# Reading a minibinder's interface with a DUF59 protein

The starting design is a helical minibinder of 90 residues, modelled against a bacterial DUF59 domain-containing protein.

Target sequence: MNEQLENKVWDVLKSVYDPELPVNIVELGLIYKVAVDGQGAAKIVMTLTSPTCAVAEILPRIVETKAKSVEGITNVEVEITWDPPWTKDRMSHLAKVALNLL

Starting design: NIDERPLTREEGRRGAEIVRIRLGGLSDEAVEIIRKIYEGMRRRDFLILLLAVRNFDDREERKKLIEEFADEEMAEKLLEMADKIMSLRQ

The two are predicted to dock like this:
Amino acid sequence: MNEQLENKVWDVLKSVYDPELPVNIVELGLIYKVAVDGQGAAKIVMTLTSPTCAVAEILPRIVETKAKSVEGITNVEVEITWDPPWTKDRMSHLAKVALNLL
Amino acid sequence: NIDERPLTREEGRRGAEIVRIRLGGLSDEAVEIIRKIYEGMRRRDFLILLLAVRNFDDREERKKLIEEFADEEMAEKLLEMADKIMSLRQ
């Protein structure tokens, strides 16, 4: 496990946005896991707010590209999961305020 | 398929405001230009365009994304639209 690289990956993912919401995907709670091994190989487990075909194809590709931009990352695997299903409770407090959900 | 239908007017308007939030510094006139670019687009093409401009400052990355997901004829048009949108930044 490489916590410094994992934190850098988490940070870069804060620059990634859902196409329809004005908050980043980390604040939305879409990223379930980031793990980086000693070789710099990253595994990212994520979900989507709803399973539309276009977003399900495209957003993981963006996540892969952004994570690969982190110096020290040698490989990126992105897994989409629906278990557990995403709910609004996974959003950060800041995201809930920004979306007027409190 | 929800992605194949044309955008509603409301979706186009919200898309333009989301671009304003991402890029910052856009005038009301620039936002209106962006809204007109989106008008009548198939929802799939709109999502490709919006994701490209929201997430990549680098033109080559926007081009790669657009070319990967749009058909060839549409890809050229979407890249031109993306370039126009990015040129509205201040």

The binder's helix 3 lies across the target's Tyr17–Pro22 loop and the helical surface bearing Val55, Ile58 and Ile62. Binder Phe56 and helix 4 cover the region around target Arg61, Ile62 and Thr65, while helix 1 meets target Glu20 and Pro22. Salt bridges join binder Arg43, Arg44 and Glu68 to target Glu20, Glu57 and Arg61, respectively.

All structures here, and all effects on binding, are computed rather than measured. Each mutant carries substitutions in the binder and is compared with the working design, the best so far.

## Helix 4 and neighbouring contacts

What happens on changing leucine 50 to valine and leucine 65 to tryptophan?

Prediction: The modelled interface deteriorates sharply, so the start remains the working design. Val50 still touches target Pro19. Trp65 keeps target Ile62 but trades Ile58 for Arg61 and Thr65, and binder Phe56 loses its contact with that threonine. The bulky indole may crowd its neighbour, although the valine could also contribute.

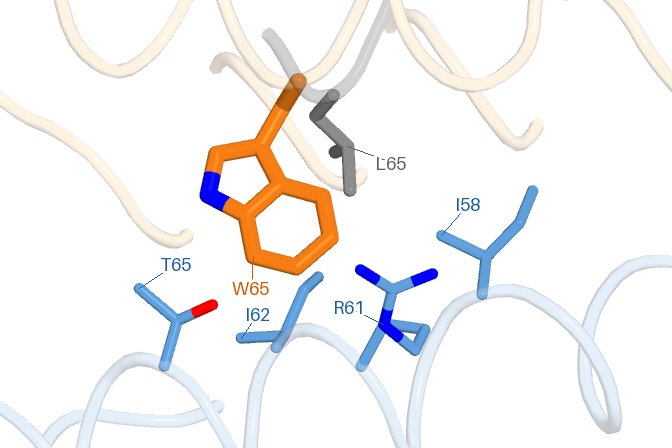
Leucine 65 to tryptophan beside target Ile58, Arg61, Ile62 and Thr65, with the old side chain gray, the new one orange and target residues blue. Dashes in these pictures mark polar contacts in a single prediction; the text follows the consensus of the predictions, so the two can differ.

How does a mutant with leucine 51 to tryptophan and glutamate 68 to lysine fare?

Prediction: It is far inferior by the score and is discarded. No reliable binding arrangement emerges. Leu51 normally nestles among target Pro19, Ile58 and Ile62, where tryptophan may be too large. Lysine would also put a positive charge opposite target Arg61, replacing a salt bridge with repulsion.

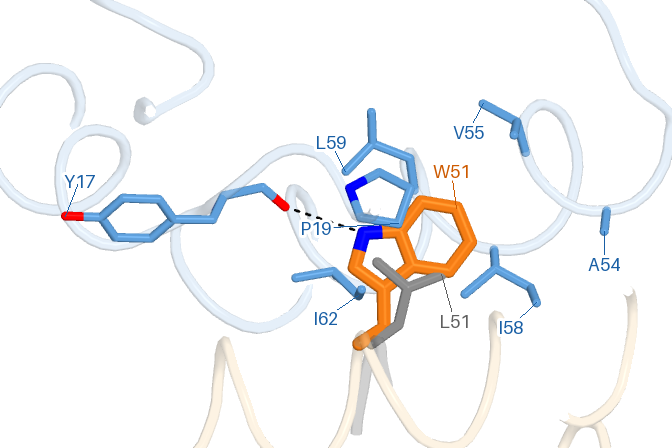
Leucine 51 to tryptophan near target Pro19, Val55, Ile58, Leu59 and Ile62.

What follows from isoleucine 21 to glycine with phenylalanine 56 to leucine?

Prediction: The score is essentially level, and the working design stays. Gly21 gives up target Pro22, and Leu56 only grazes target Ile62, Thr65 and Lys66. New contacts may compensate: binder Asn55, Glu61 and Leu65 now reach target Val16, Thr65 and Arg61, respectively.

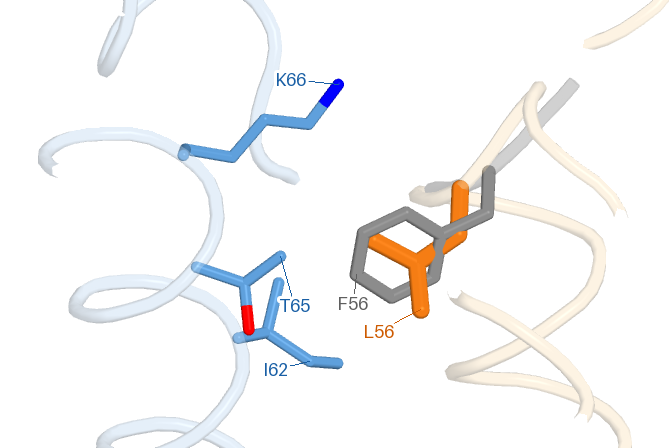
Phenylalanine 56 to leucine beside target Ile62, Thr65 and Lys66.

What is the effect of asparagine 55 to serine and glutamate 68 to isoleucine?

Prediction: Binding is predicted to be about the same, and neither substitution is adopted. Ser55 loses the hydrogen bond to the target's Tyr17 backbone but keeps its contact with target Ile62 and its own backbone bond to target Lys66. Ile68 rests against target Arg61 without a salt bridge. Neither lost polar interaction appears essential.

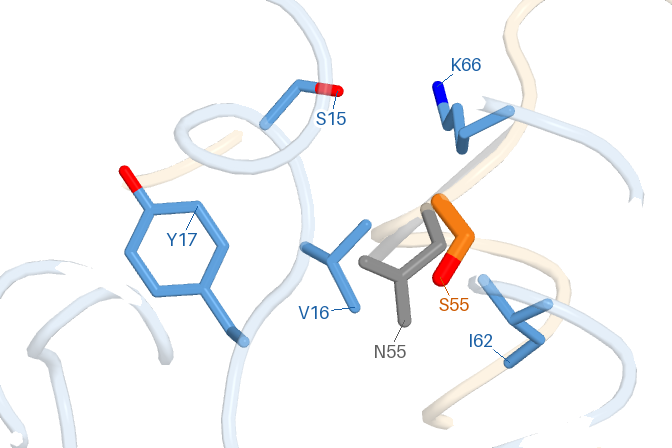
Asparagine 55 to serine near target Val16, Tyr17, Ile62 and Lys66.

How does the interface respond to phenylalanine 56 to tyrosine, leucine 65 to phenylalanine and phenylalanine 69 to tyrosine?

Prediction: It deteriorates greatly in the model, and the mutant is dropped. Phe65 retains target Ile58 and Ile62, but Tyr56 makes only glancing contacts and Tyr69 loses target Glu57. Binder Glu68 also stops packing against target Arg61. Enlarging these neighbouring side chains together may spoil their fit.

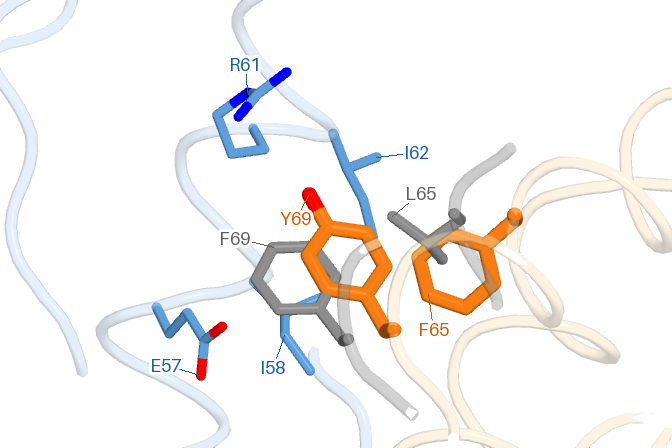
Phenylalanine 69 to tyrosine and leucine 65 to phenylalanine beside target Glu57, Ile58, Arg61 and Ile62.

## Along helix 3

What comes of arginine 44 to glutamine, leucine 47 to alanine and glutamate 61 to leucine?

Prediction: Binding is predicted to weaken substantially, so the working design stands. Neutral Gln44 loses the salt bridge to target Glu57, and Ala47 is too short to cover target Pro19 and Val55. Binder Asp3 loses its hydrogen bond to the target's Cys53 backbone. Leu61 packs more closely against target Thr65, apparently too little to offset these losses.

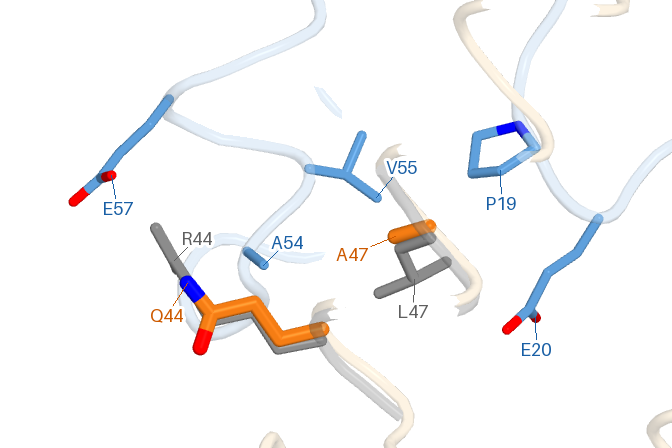
Leucine 47 to alanine and arginine 44 to glutamine near target Pro19, Val55 and Glu57.

Where do arginine 54 to valine, asparagine 55 to arginine and phenylalanine 56 to serine leave the design?

Prediction: The mutant is far inferior by the score and is set aside. Its position on the target is uncertain, so only the old contacts offer clues. Valine cannot reproduce Arg54's hydrogen bonds to the backbone of target Asp18 and Leu21. Arg55 would bring positive charge near target Lys66, and serine lacks Phe56's broad nonpolar surface.

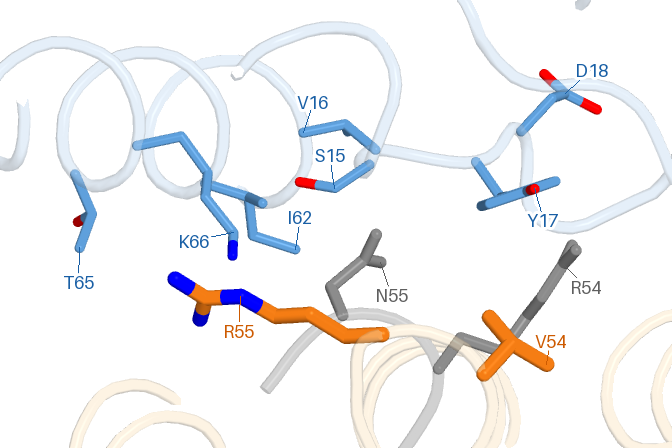
Asparagine 55 to arginine and arginine 54 to valine near target Tyr17, Asp18, Ile62 and Lys66.

What about arginine 43 to leucine, leucine 47 to isoleucine and asparagine 55 to valine?

Prediction: The modelled interface deteriorates markedly, and nothing is carried forward. Leu43 abandons the salt bridge to target Glu20, while Ile47 preserves leucine's partners. Val55 of the binder gains nonpolar contacts but cannot bond to the target's Tyr17 backbone, and binder Leu65 loses target Ile58. Since the Ser55 mutant tolerates losing that hydrogen bond, the missing salt bridge is a likelier cause. Isoleucine and valine, branched near the backbone, may also suit the helix less well.

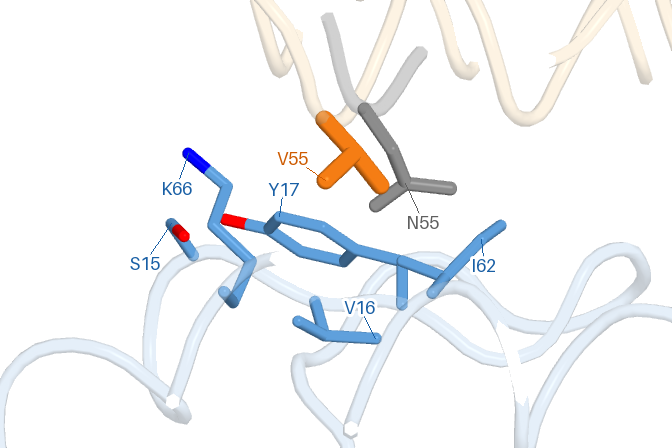
Asparagine 55 to valine near target Val16, Tyr17, Ile62 and Lys66.

How do leucine 47 to methionine and asparagine 55 to glycine affect binding?

Prediction: They are predicted to weaken it and are not kept. Met47 holds target Pro19 and Val55 and adds Glu20. Gly55 retains only its backbone bond to target Lys66, and binder Asp3 again loses target Cys53. Unlike serine, glycine leaves target Ile62 without this contact and makes a helix more flexible, which may explain the decline.

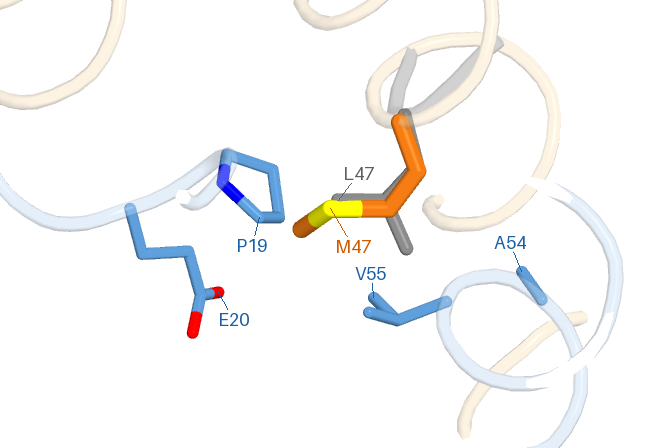
Leucine 47 to methionine beside target Pro19, Glu20, Ala54 and Val55.

What results from arginine 43 to histidine and arginine 44 to phenylalanine?

Prediction: This mutant is inferior by the score, leaving the working design unchanged. The salt bridges to target Glu20 and Glu57 both disappear. His43 finds no lasting partner, and Phe44 settles against target Ala54. These acidic target residues seem to prefer long, positively charged partners to rings.

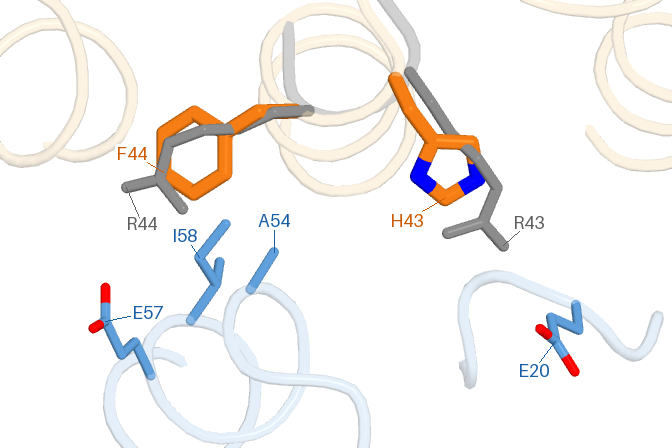
Arginine 44 to phenylalanine and arginine 43 to histidine near target Glu20, Ala54 and Glu57.

## The Pro19 loop and the Ile62 patch

What happens with isoleucine 18 to glutamate and phenylalanine 56 to arginine?

Prediction: A large loss of binding is predicted, and the pair is rejected. The model cannot place the binder reliably. Both substitutions could create repulsion: Glu18 replaces a side chain lying against target Glu20, and Arg56 replaces one touching target Lys66.

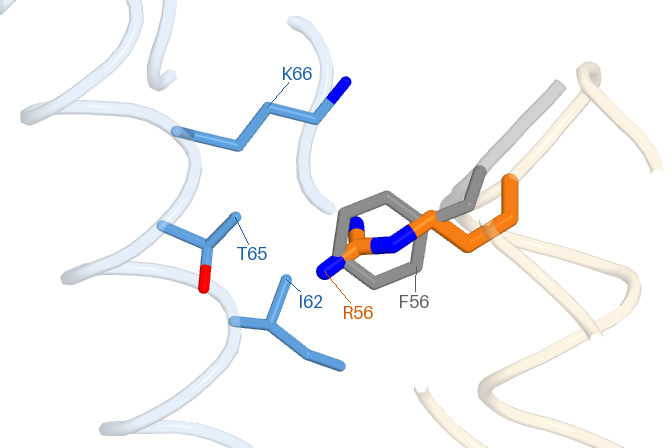
Phenylalanine 56 to arginine beside target Ile62, Thr65 and Lys66.

How does the design respond to leucine 51 to threonine and phenylalanine 56 to histidine?

Prediction: It is much inferior by the score, so the start is still the working design. Again no dependable complex emerges. Both original side chains cover target Ile62, and smaller, more polar replacements probably shield this hydrophobic patch poorly.

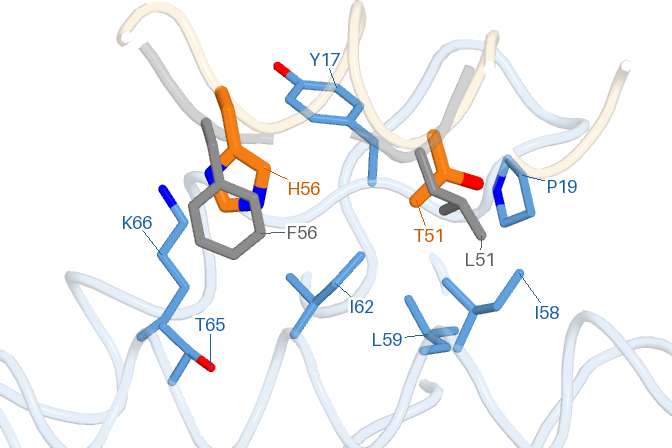
Leucine 51 to threonine and phenylalanine 56 to histidine near target Pro19, Ile58, Ile62 and Lys66.

What is the outcome of leucine 51 to phenylalanine with arginine 54 to lysine?

Prediction: The modelled interface improves, and this mutant becomes the working design. Phe51 keeps target Pro19, Ile58 and Ile62 and extends to Val55 and Leu59, although binder Leu65 loses Ile58. Lys54 preserves the hydrogen bonds to the target's Asp18 and Leu21 backbone and adds both packing and a backbone bond at Pro19. A better-filled pocket and an amine suited to the loop's carbonyl oxygens may each help.

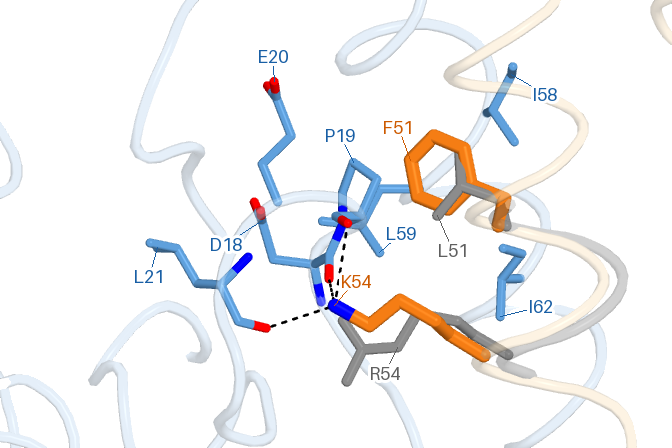
Leucine 51 to phenylalanine and arginine 54 to lysine among target Asp18, Pro19, Leu21, Ile58, Leu59 and Ile62.

How does this working design take glycine 15 to alanine and lysine 54 to glutamine?

Prediction: Binding is predicted to weaken, and neither substitution is retained. Position 15 has no stable contact with the target before or after. Gln54 merely brushes target Tyr17, Asp18 and Pro19, losing lysine's hydrogen bonds. A shorter, neutral side chain probably holds the loop less well.

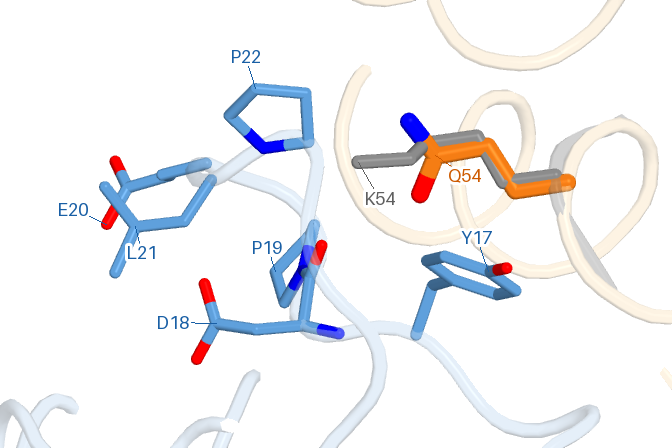
Lysine 54 to glutamine beside the target loop from Tyr17 to Pro22.

What do aspartate 45 to asparagine and phenylalanine 46 to tyrosine do?

Prediction: The mutant is superior by the score, and both substitutions join the working design. The contacts do not explain why. Position 45 stays clear of the target, and Tyr46 skims target Glu20 just as phenylalanine does.

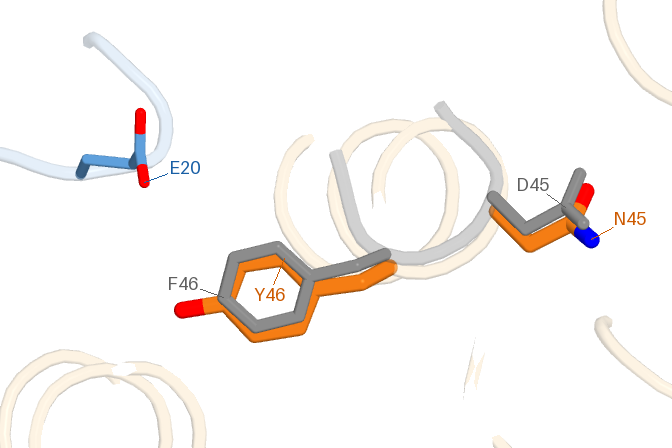
Phenylalanine 46 to tyrosine and aspartate 45 to asparagine, shown with target Glu20.

What follows from isoleucine 2 to glutamate, glycine 15 to alanine and leucine 50 to serine?

Prediction: Binding is predicted to strengthen, and all three are carried forward. Ser50 still touches target Pro19, and its hydroxyl adds a hydrogen bond to that residue's backbone. Binder Tyr46 now packs against target Glu20, Ile18 shifts from Glu20 to target Pro22, and binder Glu11 no longer sits close to Glu20's like charge. Glu2 and Ala15 make no lasting target contact. The serine offers the most direct explanation, but its effect is not isolated.

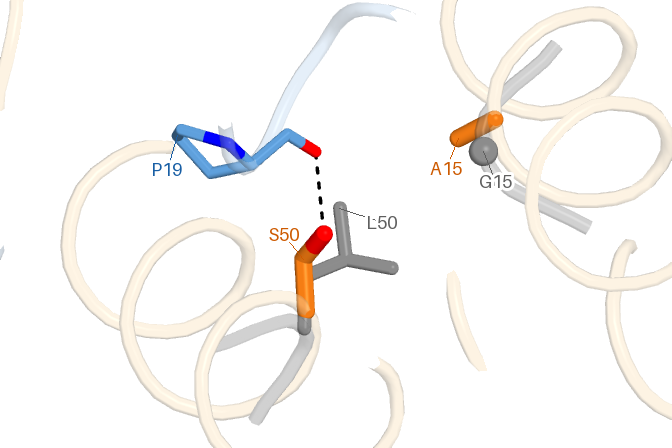
Leucine 50 to serine and glycine 15 to alanine, shown with target Pro19.

## What this target wants

That last mutant is the best overall, far superior to the start by the score and with a confidently predicted interface. It carries Glu2, Ala15, Asn45, Tyr46, Ser50, Phe51 and Lys54.

Final design: NEDERPLTREEGRRAAEIVRIRLGGLSDEAVEIIRKIYEGMRRRNYLILSFAVKNFDDREERKKLIEEFADEEMAEKLLEMADKIMSLRQ

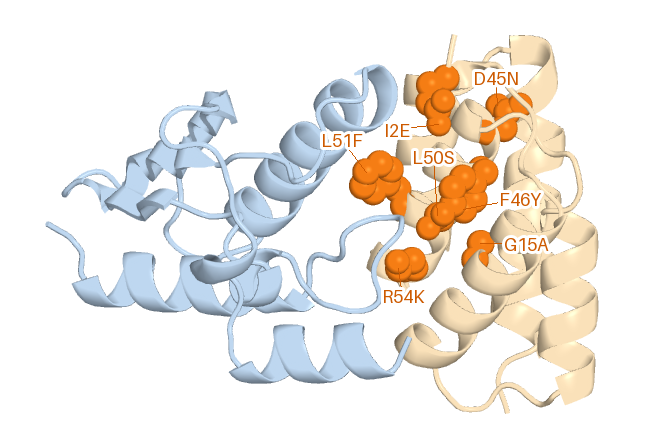
The final complex, with the target pale blue, the binder pale orange and side chains that differ from the start as orange spheres.

The predictions favor a hydrophobic centre. Binder Phe51 fills the space among target Pro19, Val55, Ile58, Leu59 and Ile62, supported by Leu47, Phe56, Leu65 and Phe69. Around it, they favor hydrogen-bond donors for the target loop's backbone, namely Lys54 and Ser50, and positive Arg43 and Arg44 opposite target Glu20 and Glu57. The binder has some latitude elsewhere, tolerating glycine at 21 with leucine at 56, or serine at 55 with isoleucine at 68.

The predictions disfavor mutants that put tryptophan or threonine at binder position 51, aromatic bulk at 65, or polar side chains at 56. They also argue against shortening 47 or 54, removing the arginines at 43 and 44, and placing like charges opposite target Glu20, Arg61 or Lys66. Because every mutant combines substitutions, these preferences for individual positions remain inferences.